The target is a GNAT superfamily N-acetyltransferase from Burkholderiales, or possibly one domain of it. Its site combines helices, strands and loops, with both nonpolar and charged side chains.

Target sequence: MQALHITPLGQRLDLLPLLQSWFEAEWPGHYGPDGRGDAAADLRAYAREGALPLGLVALRDGHPCGFAAIKTEPFASHPTLGPWAGAAVVPAALRRQGIGRALLLGLEAQARSLRLPRLFCATATSASLLERCGWQRIDSNASMAIFVKVIGPAS

The starting design is an 86-residue minibinder: MARRVEFDVRRNPETGEWDVYVYDGDEEVLVTLEDLERLRAQGLSNLEAALEYLRRRNPELYERAVRAMREDPEAFYKGPDVARFD

Here is the predicted structure of the unmutated complex.
């Protein structure tokens, strides 16, 4: 029996309220009362299957333990690149247990299934993980790096 | 409460093009893709171009943005756009 399972959000709509609370806690400046984001709306958009944007939930022993999405919104400093791996939340107590890696590999598999040629990621904290997963750094500054993974057409 | 500097990208309803915004809480500064492309032709990266545009148009906001980026690099970007997998 696998302890860690990655599933599309669209198959677990019962988790939307929990994930909304994670989003609001993780990004209070964006999703909080004075922010410009709408976590419920974004999560509903991620709940589609077979189309972008889409989200994946990580489950350990049936309990939600992480989330990540392929996002279609342009990244502000690189507006012509996309789509983007992001909206990544792993509760702090559960980090460094392979959940983030499993989510990332799941997003790559979804990108391949959707026949996306490339997937991008902007990160301040996960550069070593991306490199270990075969992503290539294509830009950086003192605080942030941009990565690409060539996916290619699904076979 | 610490002010957050955030980028956002929105479709301009009049032109159909993508515009780049920089916020420091309630304040907005419009940076168009055309202006970014012009600055990029001068050899700047996208971030350098956005900052240079801001420096010329709103130097007070520029100084706050640079300070905020030094203190919290993710403050410059919309939070969900910057991935934290581990």
């Amino acid at each position: 029996m696998q302890a860690l399972h990655i599933t599309p959000l669209g198959q677990r709509l019962d988790l939307l309220p929990l994930l909304q609370s994670w989003f609001e806690a993780e990004w209070p400046g964006h999703y909080g009362p004075d922010g410009r984001g709408d976590a419920a709306a974004d999560l509903r958009a991620y709940a589609r299957e077979g189309a972008l944007p889409l989200g994946l939930v990580a489950l350990r022993d049936g309990h939600p333990c992480g989330f990540a999405a392929i996002k279609t919104e342009p990244f502000a400093s690189h507006p012509t690149l996309g789509p983007w791996a992001g909206a990544a939340v792993v509760p702090a107590a559960l980090r460094r247990q392979g959940i983030g890696r499993a989510l990332l590999l799941g997003l790559e598999a979804q990108a391949r299934s959707l026949r996306l040629p490339r997937l991008f990621c902007a990160t301040a904290t996960s550069a070593s993980l991306l490199e270990r997963c075969g992503w290539q750094r294509i830009d950086s500054n003192a605080s942030m790096a941009i990565f690409v993974k060539v996916i290619g057409p699904a076979s | 409460m610490a002010r957050r500097v955030e980028f956002d990208v929105r479709r301009n309803p009049e032109t159909g093009e993508w515009d780049v915004y920089v916020y420091d809480g309630d304040e907005e500064v419009l940076v168009t893709l055309e202006d970014l492309e012009r600055l990029r032709a001068q050899g700047l990266s996208n971030l350098e171009a956005a900052l240079e545009y801001l420096r010329r148009r709103n130097p007070e906001l520029y100084e706050r943005a640079v300070r905020a980026m030094r203190e919290d690099p993710e403050a410059f970007y919309k939070g969900p756009d910057v991935a934290r997998f581990d």

Every structure and outcome here is computed, and none is measured. Each step is compared with the parent sequence, meaning the best design up to that point.

## Step 1: R84K

The predicted verdict on R84K is an equivalent binder. In the binder's C-terminal loop, R84 rests on target T125, near the like-charged R95. Lysine instead forms a salt bridge with target E26, while binder E6 loses its hydrogen bond to target H30. The changes may offset each other, and the parent sequence stays.

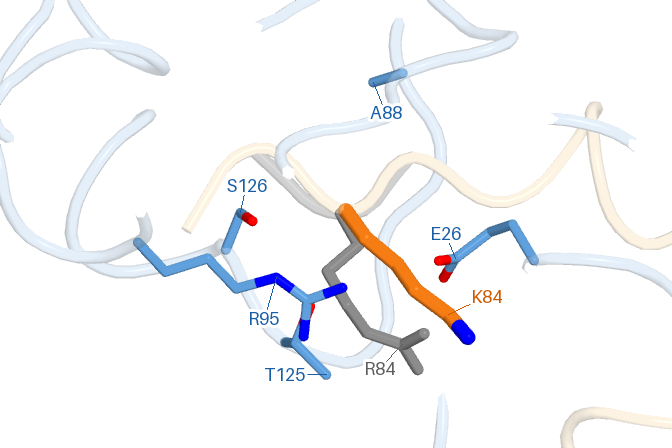
R84K near target E26, R95 and T125, with the old side chain gray, the new one orange and target residues blue. Only one of the repeated predictions is pictured each time, with dashes for its possible hydrogen bonds; the text follows the consensus of the predictions, so the two can differ.

## Step 2: G79Y/P80F

G79Y/P80F appears detrimental to predicted binding, and no reliable complex emerges. In the parent's loop, G79 makes a backbone hydrogen bond to target W27. P80 nestles against target W27, H30, Y31 and A87, pairing backbones with A87. Large aromatics probably fit this turn poorly, though either could be responsible.

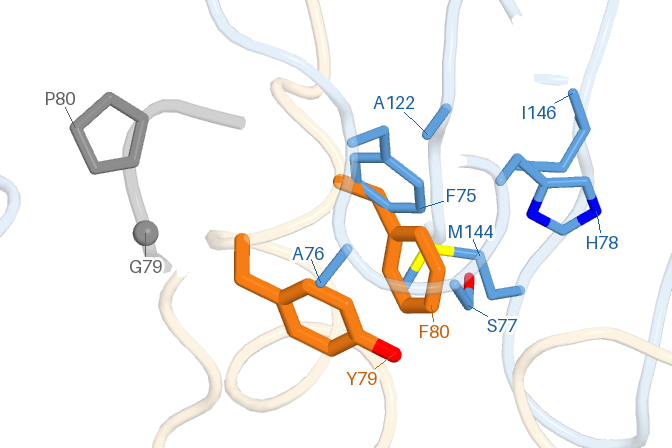
G79Y/P80F laid onto the parent's pose, near target F75, A76 and M144.

## Step 3: K78R

Modelled binding after K78R remains comparable. Like lysine, arginine at this loop position lies against target H30 and forms a salt bridge with E73, although it also approaches the target's positive K71. Either long cation seems to serve, and K78 is retained.

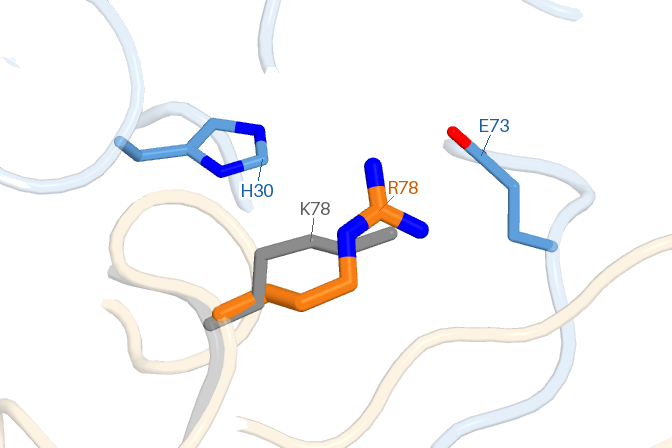
K78R with target H30 and E73.

## Step 4: V82S

The V82S variant is predicted to be an impaired binder, with no dependable placement. V82, in the binder's loop, packs against target T123 and M144. A polar hydroxyl may be a poor match for that methionine.

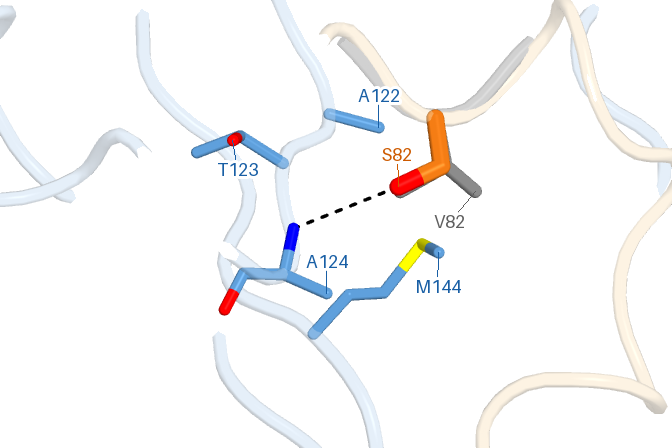
V82S with target T123 and M144.

## Step 5: F7M/V82A

F7M/V82A appears beneficial in the prediction and becomes the parent sequence. On the binder's first strand, methionine keeps phenylalanine's contact with target A76. A82 still touches target M144 but no longer T123, and binder E6 loses its bond to target H30. These contacts do not explain the gain, and this step cannot divide the credit. Still, since alanine is accommodated, serine's trouble was more likely polarity than size.

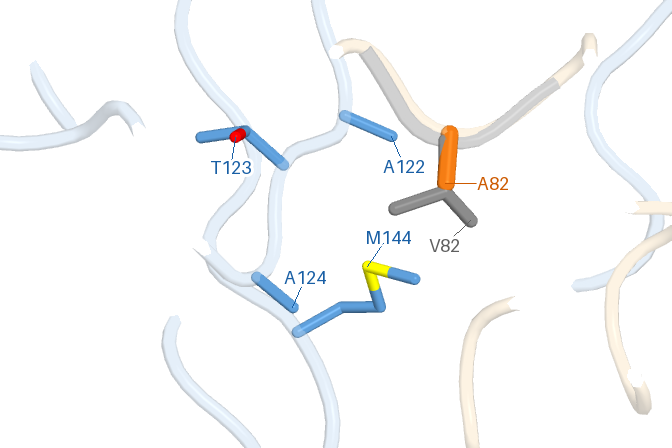
V82A with target T123 and M144.

## Step 6: A83T

Predicted binding deteriorates after A83T, leaving the binder's position uncertain. The backbone of loop residue A83 hydrogen-bonds to target A122 and T123. So close an approach probably leaves little room for a branched side chain.

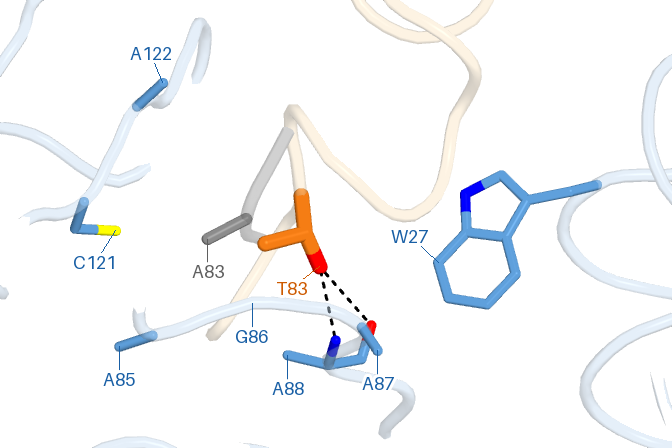
A83T with target A87, C121 and A122.

## Step 7: W18Y/A83T

The computed verdict on W18Y/A83T is an impaired binder, again without a trustworthy pose. W18, on the binder's second strand, covers target P74 in the parent. Because A83T is unfavorable alone, the result says little about the smaller ring at position 18.

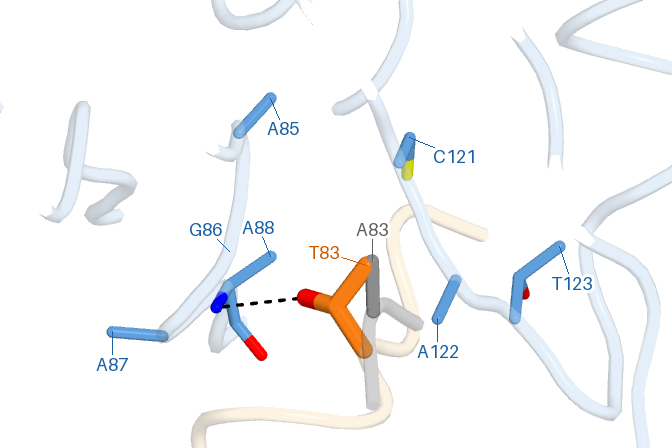
A83T with target C121, A122 and T123.

## Step 8: R4K/R84E

R4K/R84E is expected to harm binding and yields no convincing complex. The parent's R4, in a loop, touches target G29 and hydrogen-bonds to its backbone, which lysine may not reproduce. Glutamate at 84 could complement target R95 but might repel the nearby E26. Neither replacement is tested alone.

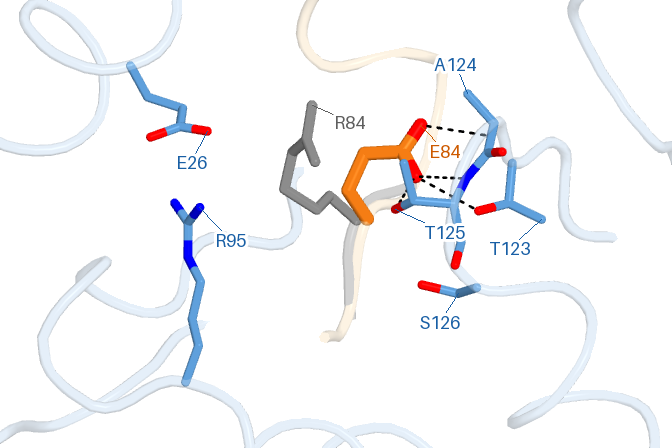
R84E with target E26, R95 and T125.

## Step 9: R70K/P73K

Modelled binding declines after R70K/P73K, and the docking is unresolved. Binder R70, in the third helix, has no lasting target contact, whereas binder P73, in the fourth, rests on target S143. Losing proline could disturb that contact or the helix's shape, but a contribution from R70K cannot be excluded.

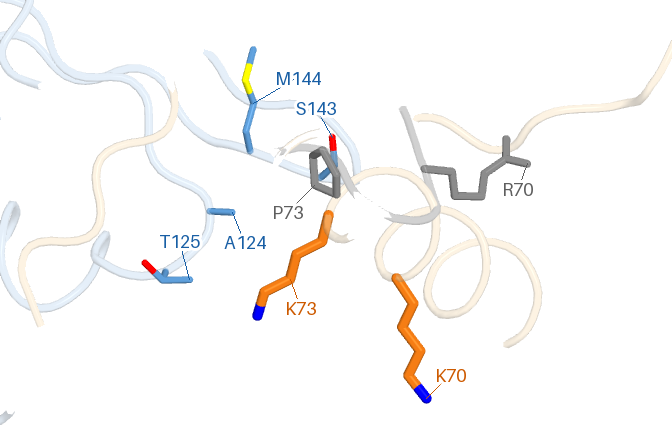
R70K/P73K near target S143 and M144.

## Step 10: K78L

K78L gives a weaker predicted binder that cannot be placed reliably. Leucine might still touch target H30, but it cannot form a salt bridge with target E73. Together with the tolerance for arginine, this suggests that positive charge matters here.

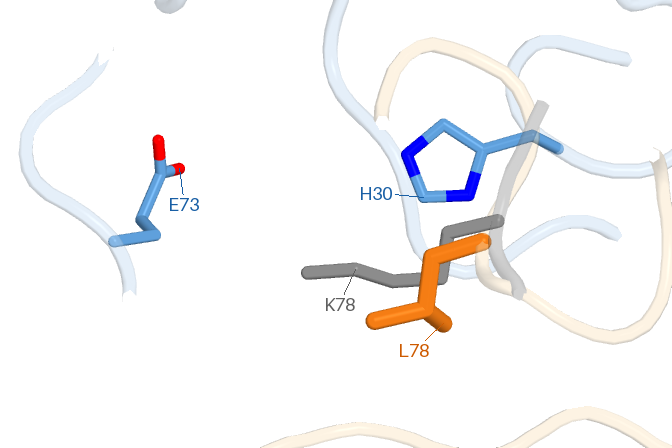
K78L with target H30 and E73.

## Step 11: G79W

G79W appears strongly detrimental to computed binding, with no credible arrangement of the complex. Glycine brings the binder's backbone within hydrogen-bonding reach of target W27. An indole probably crowds that approach or distorts the turn, as tyrosine may have done in step 2.

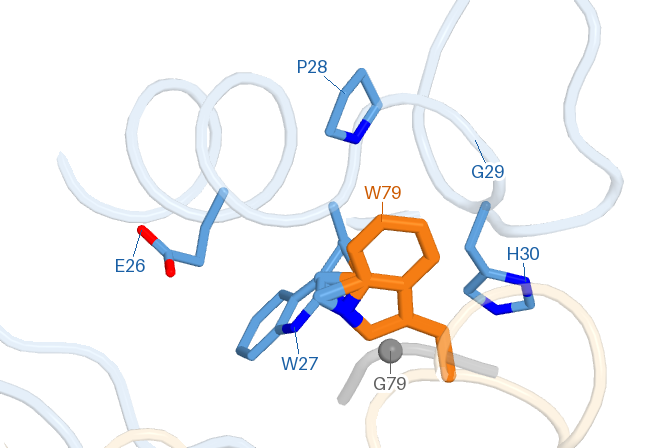
G79W with target W27, G29 and H30.

## Step 12: D8G

Predicted binding improves greatly after D8G, which enters the parent sequence. Both aspartate and glycine, on the first strand, only graze target A76, so the local contact does not explain the gain. Elsewhere, binder E6 regains its bond to target H30, binder V20 meets target A76, and binder Y21 meets target R36. Removing the side chain may let the sheet settle better against the target.

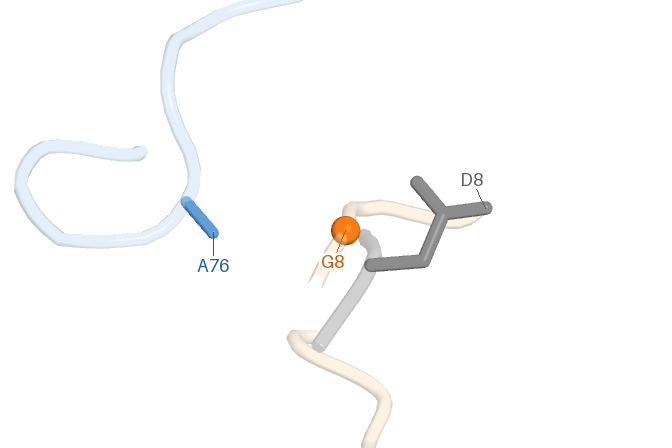
D8G with target A76.

## Step 13: Y77L

The verdict on Y77L is a severely impaired binder in the model. Leucine, in the binder's fourth helix, touches target F75 and M144 just as tyrosine does, and binder L33 shifts from target T80 to P79. The contacts alone do not account for so large a loss, but a broad aromatic ring may fill this space better.

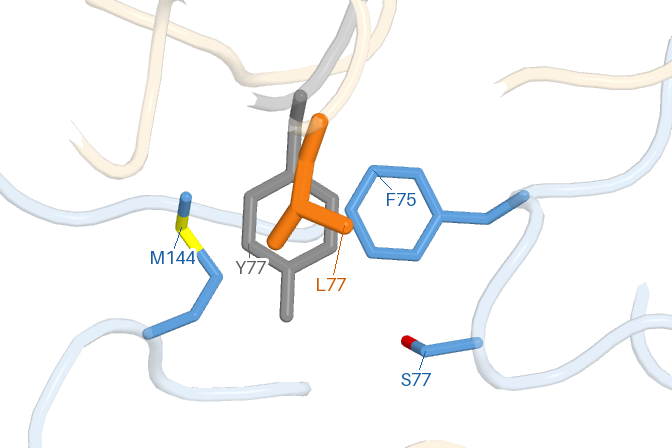
Y77L with target F75, S77 and M144.

## Step 14: M7F

M7F appears highly unfavorable for predicted binding, even though phenylalanine keeps the contact with target A76 and adds S77. Flexible methionine perhaps seats the strand better than a rigid ring. This reversal isolates the value of M7 in the current parent and suggests that it contributed in step 5.

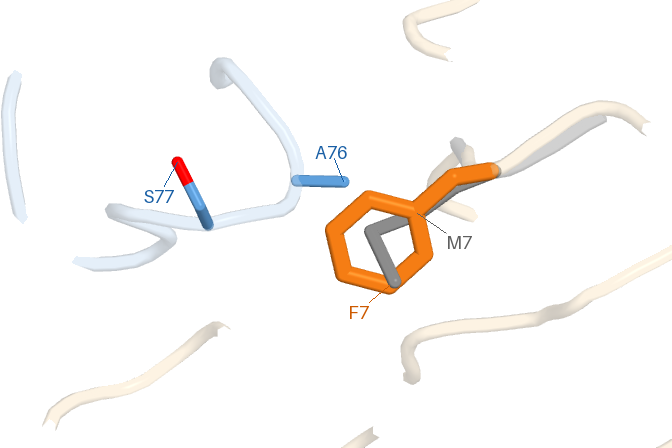
M7F with target A76 and S77.

## Step 15: E6G/R84A

Computed binding falls sharply after E6G/R84A. Glycine on the first strand gives up E6's packing and hydrogen bond with target H30, while A84 only brushes target A88, T125 and S126. Binder Y21, E74 and K78 also lose packing against target R36, A124 and H30, respectively. Earlier variants shed the E6 hydrogen bond without a net penalty, so the wider loss of packing may matter more. Neither replacement can be singled out.

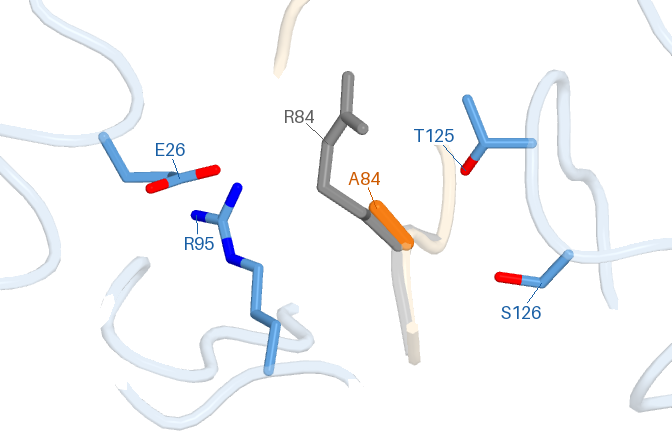
R84A with target R95, T125 and S126.

## Step 16: D86Y

D86Y is predicted to give an equivalent binder. The terminal aspartate hydrogen-bonds to target S126 and touches L129. Tyrosine instead lies against target R95 and pairs its backbone with R96, while binder Y77 and R84 lose their contacts with target M144 and T125. This looks like an even trade, and D86 stays.

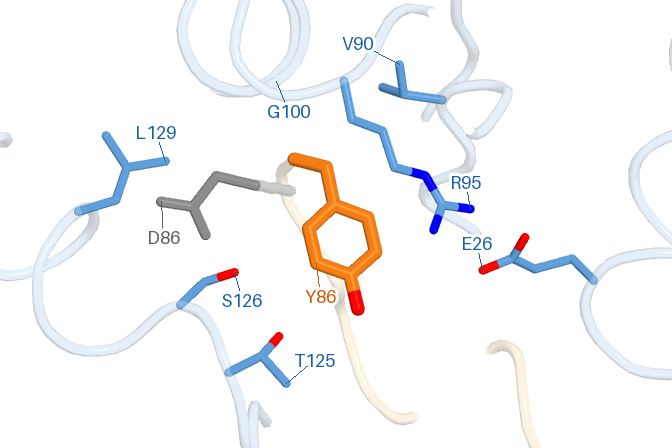
D86Y with target R95, S126 and L129.

## Step 17: N46Y

N46Y appears beneficial to modelled binding and is carried forward. In the binder's second helix, asparagine touches target S77 and hydrogen-bonds to its backbone. Tyrosine exchanges this for packing on target P79, plausibly a gain because aromatic faces pair well with proline rings. Binder R4 also reaches target H30, while binder V20 leaves target A76.

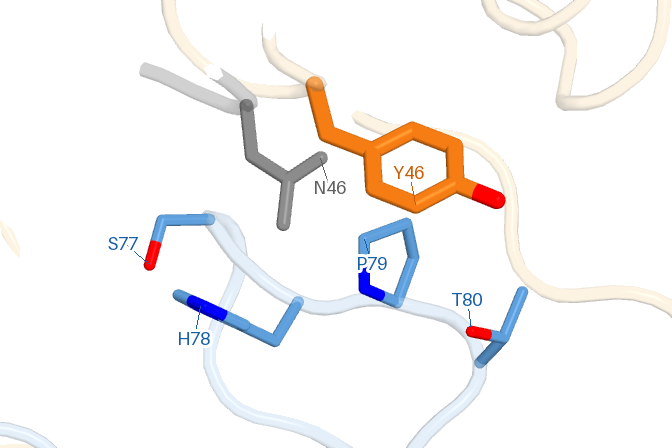
N46Y with target S77 and P79.

## What the predictions favor

The best design carries F7M/D8G/N46Y/V82A. It has a confidently modelled interface and is predicted to bind far better than the starting design.

Final sequence: MARRVEMGVRRNPETGEWDVYVYDGDEEVLVTLEDLERLRAQGLSYLEAALEYLRRRNPELYERAVRAMREDPEAFYKGPDAARFD

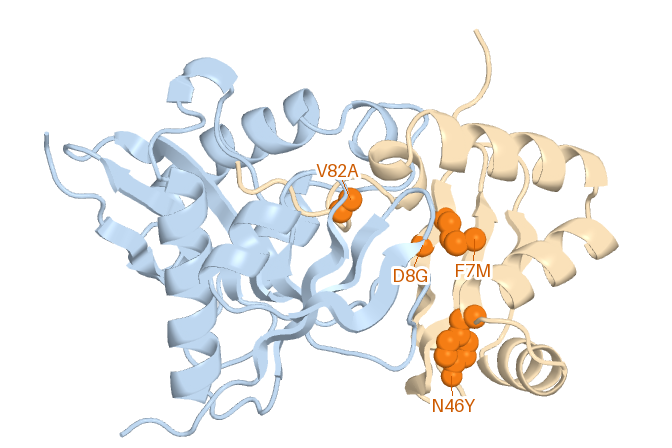
The final complex, with the target pale blue, the binder pale orange and side chains that differ from the start as orange spheres.

Much of the modelled interface runs through the binder's fourth helix and C-terminal loop. The predictions favor an aromatic at binder 77 against target F75 and M144, a cation at 78 for target E73, and glycine at 79 beside target W27. They also favor a small nonpolar residue at 82 and alanine at 83, whose backbone pairs with target A122. Binder P80 sits among the target's aromatics, though it is never replaced alone. Two untested binder residues also look central: D81 forms a salt bridge with target K71, and F85 packs among target A68, A88, G100, L104 and L107.

Along the target's loop from P74 to T80, the preferred binder residues are methionine at 7, glycine at 8 and tyrosine at 46. There is some latitude at the C-terminus, where lysine at 84 and tyrosine at 86 are each tolerated.

The predictions argue against bulk at binder 79, threonine at 83, serine at 82, leucine at 77 or 78, and a return to phenylalanine at 7.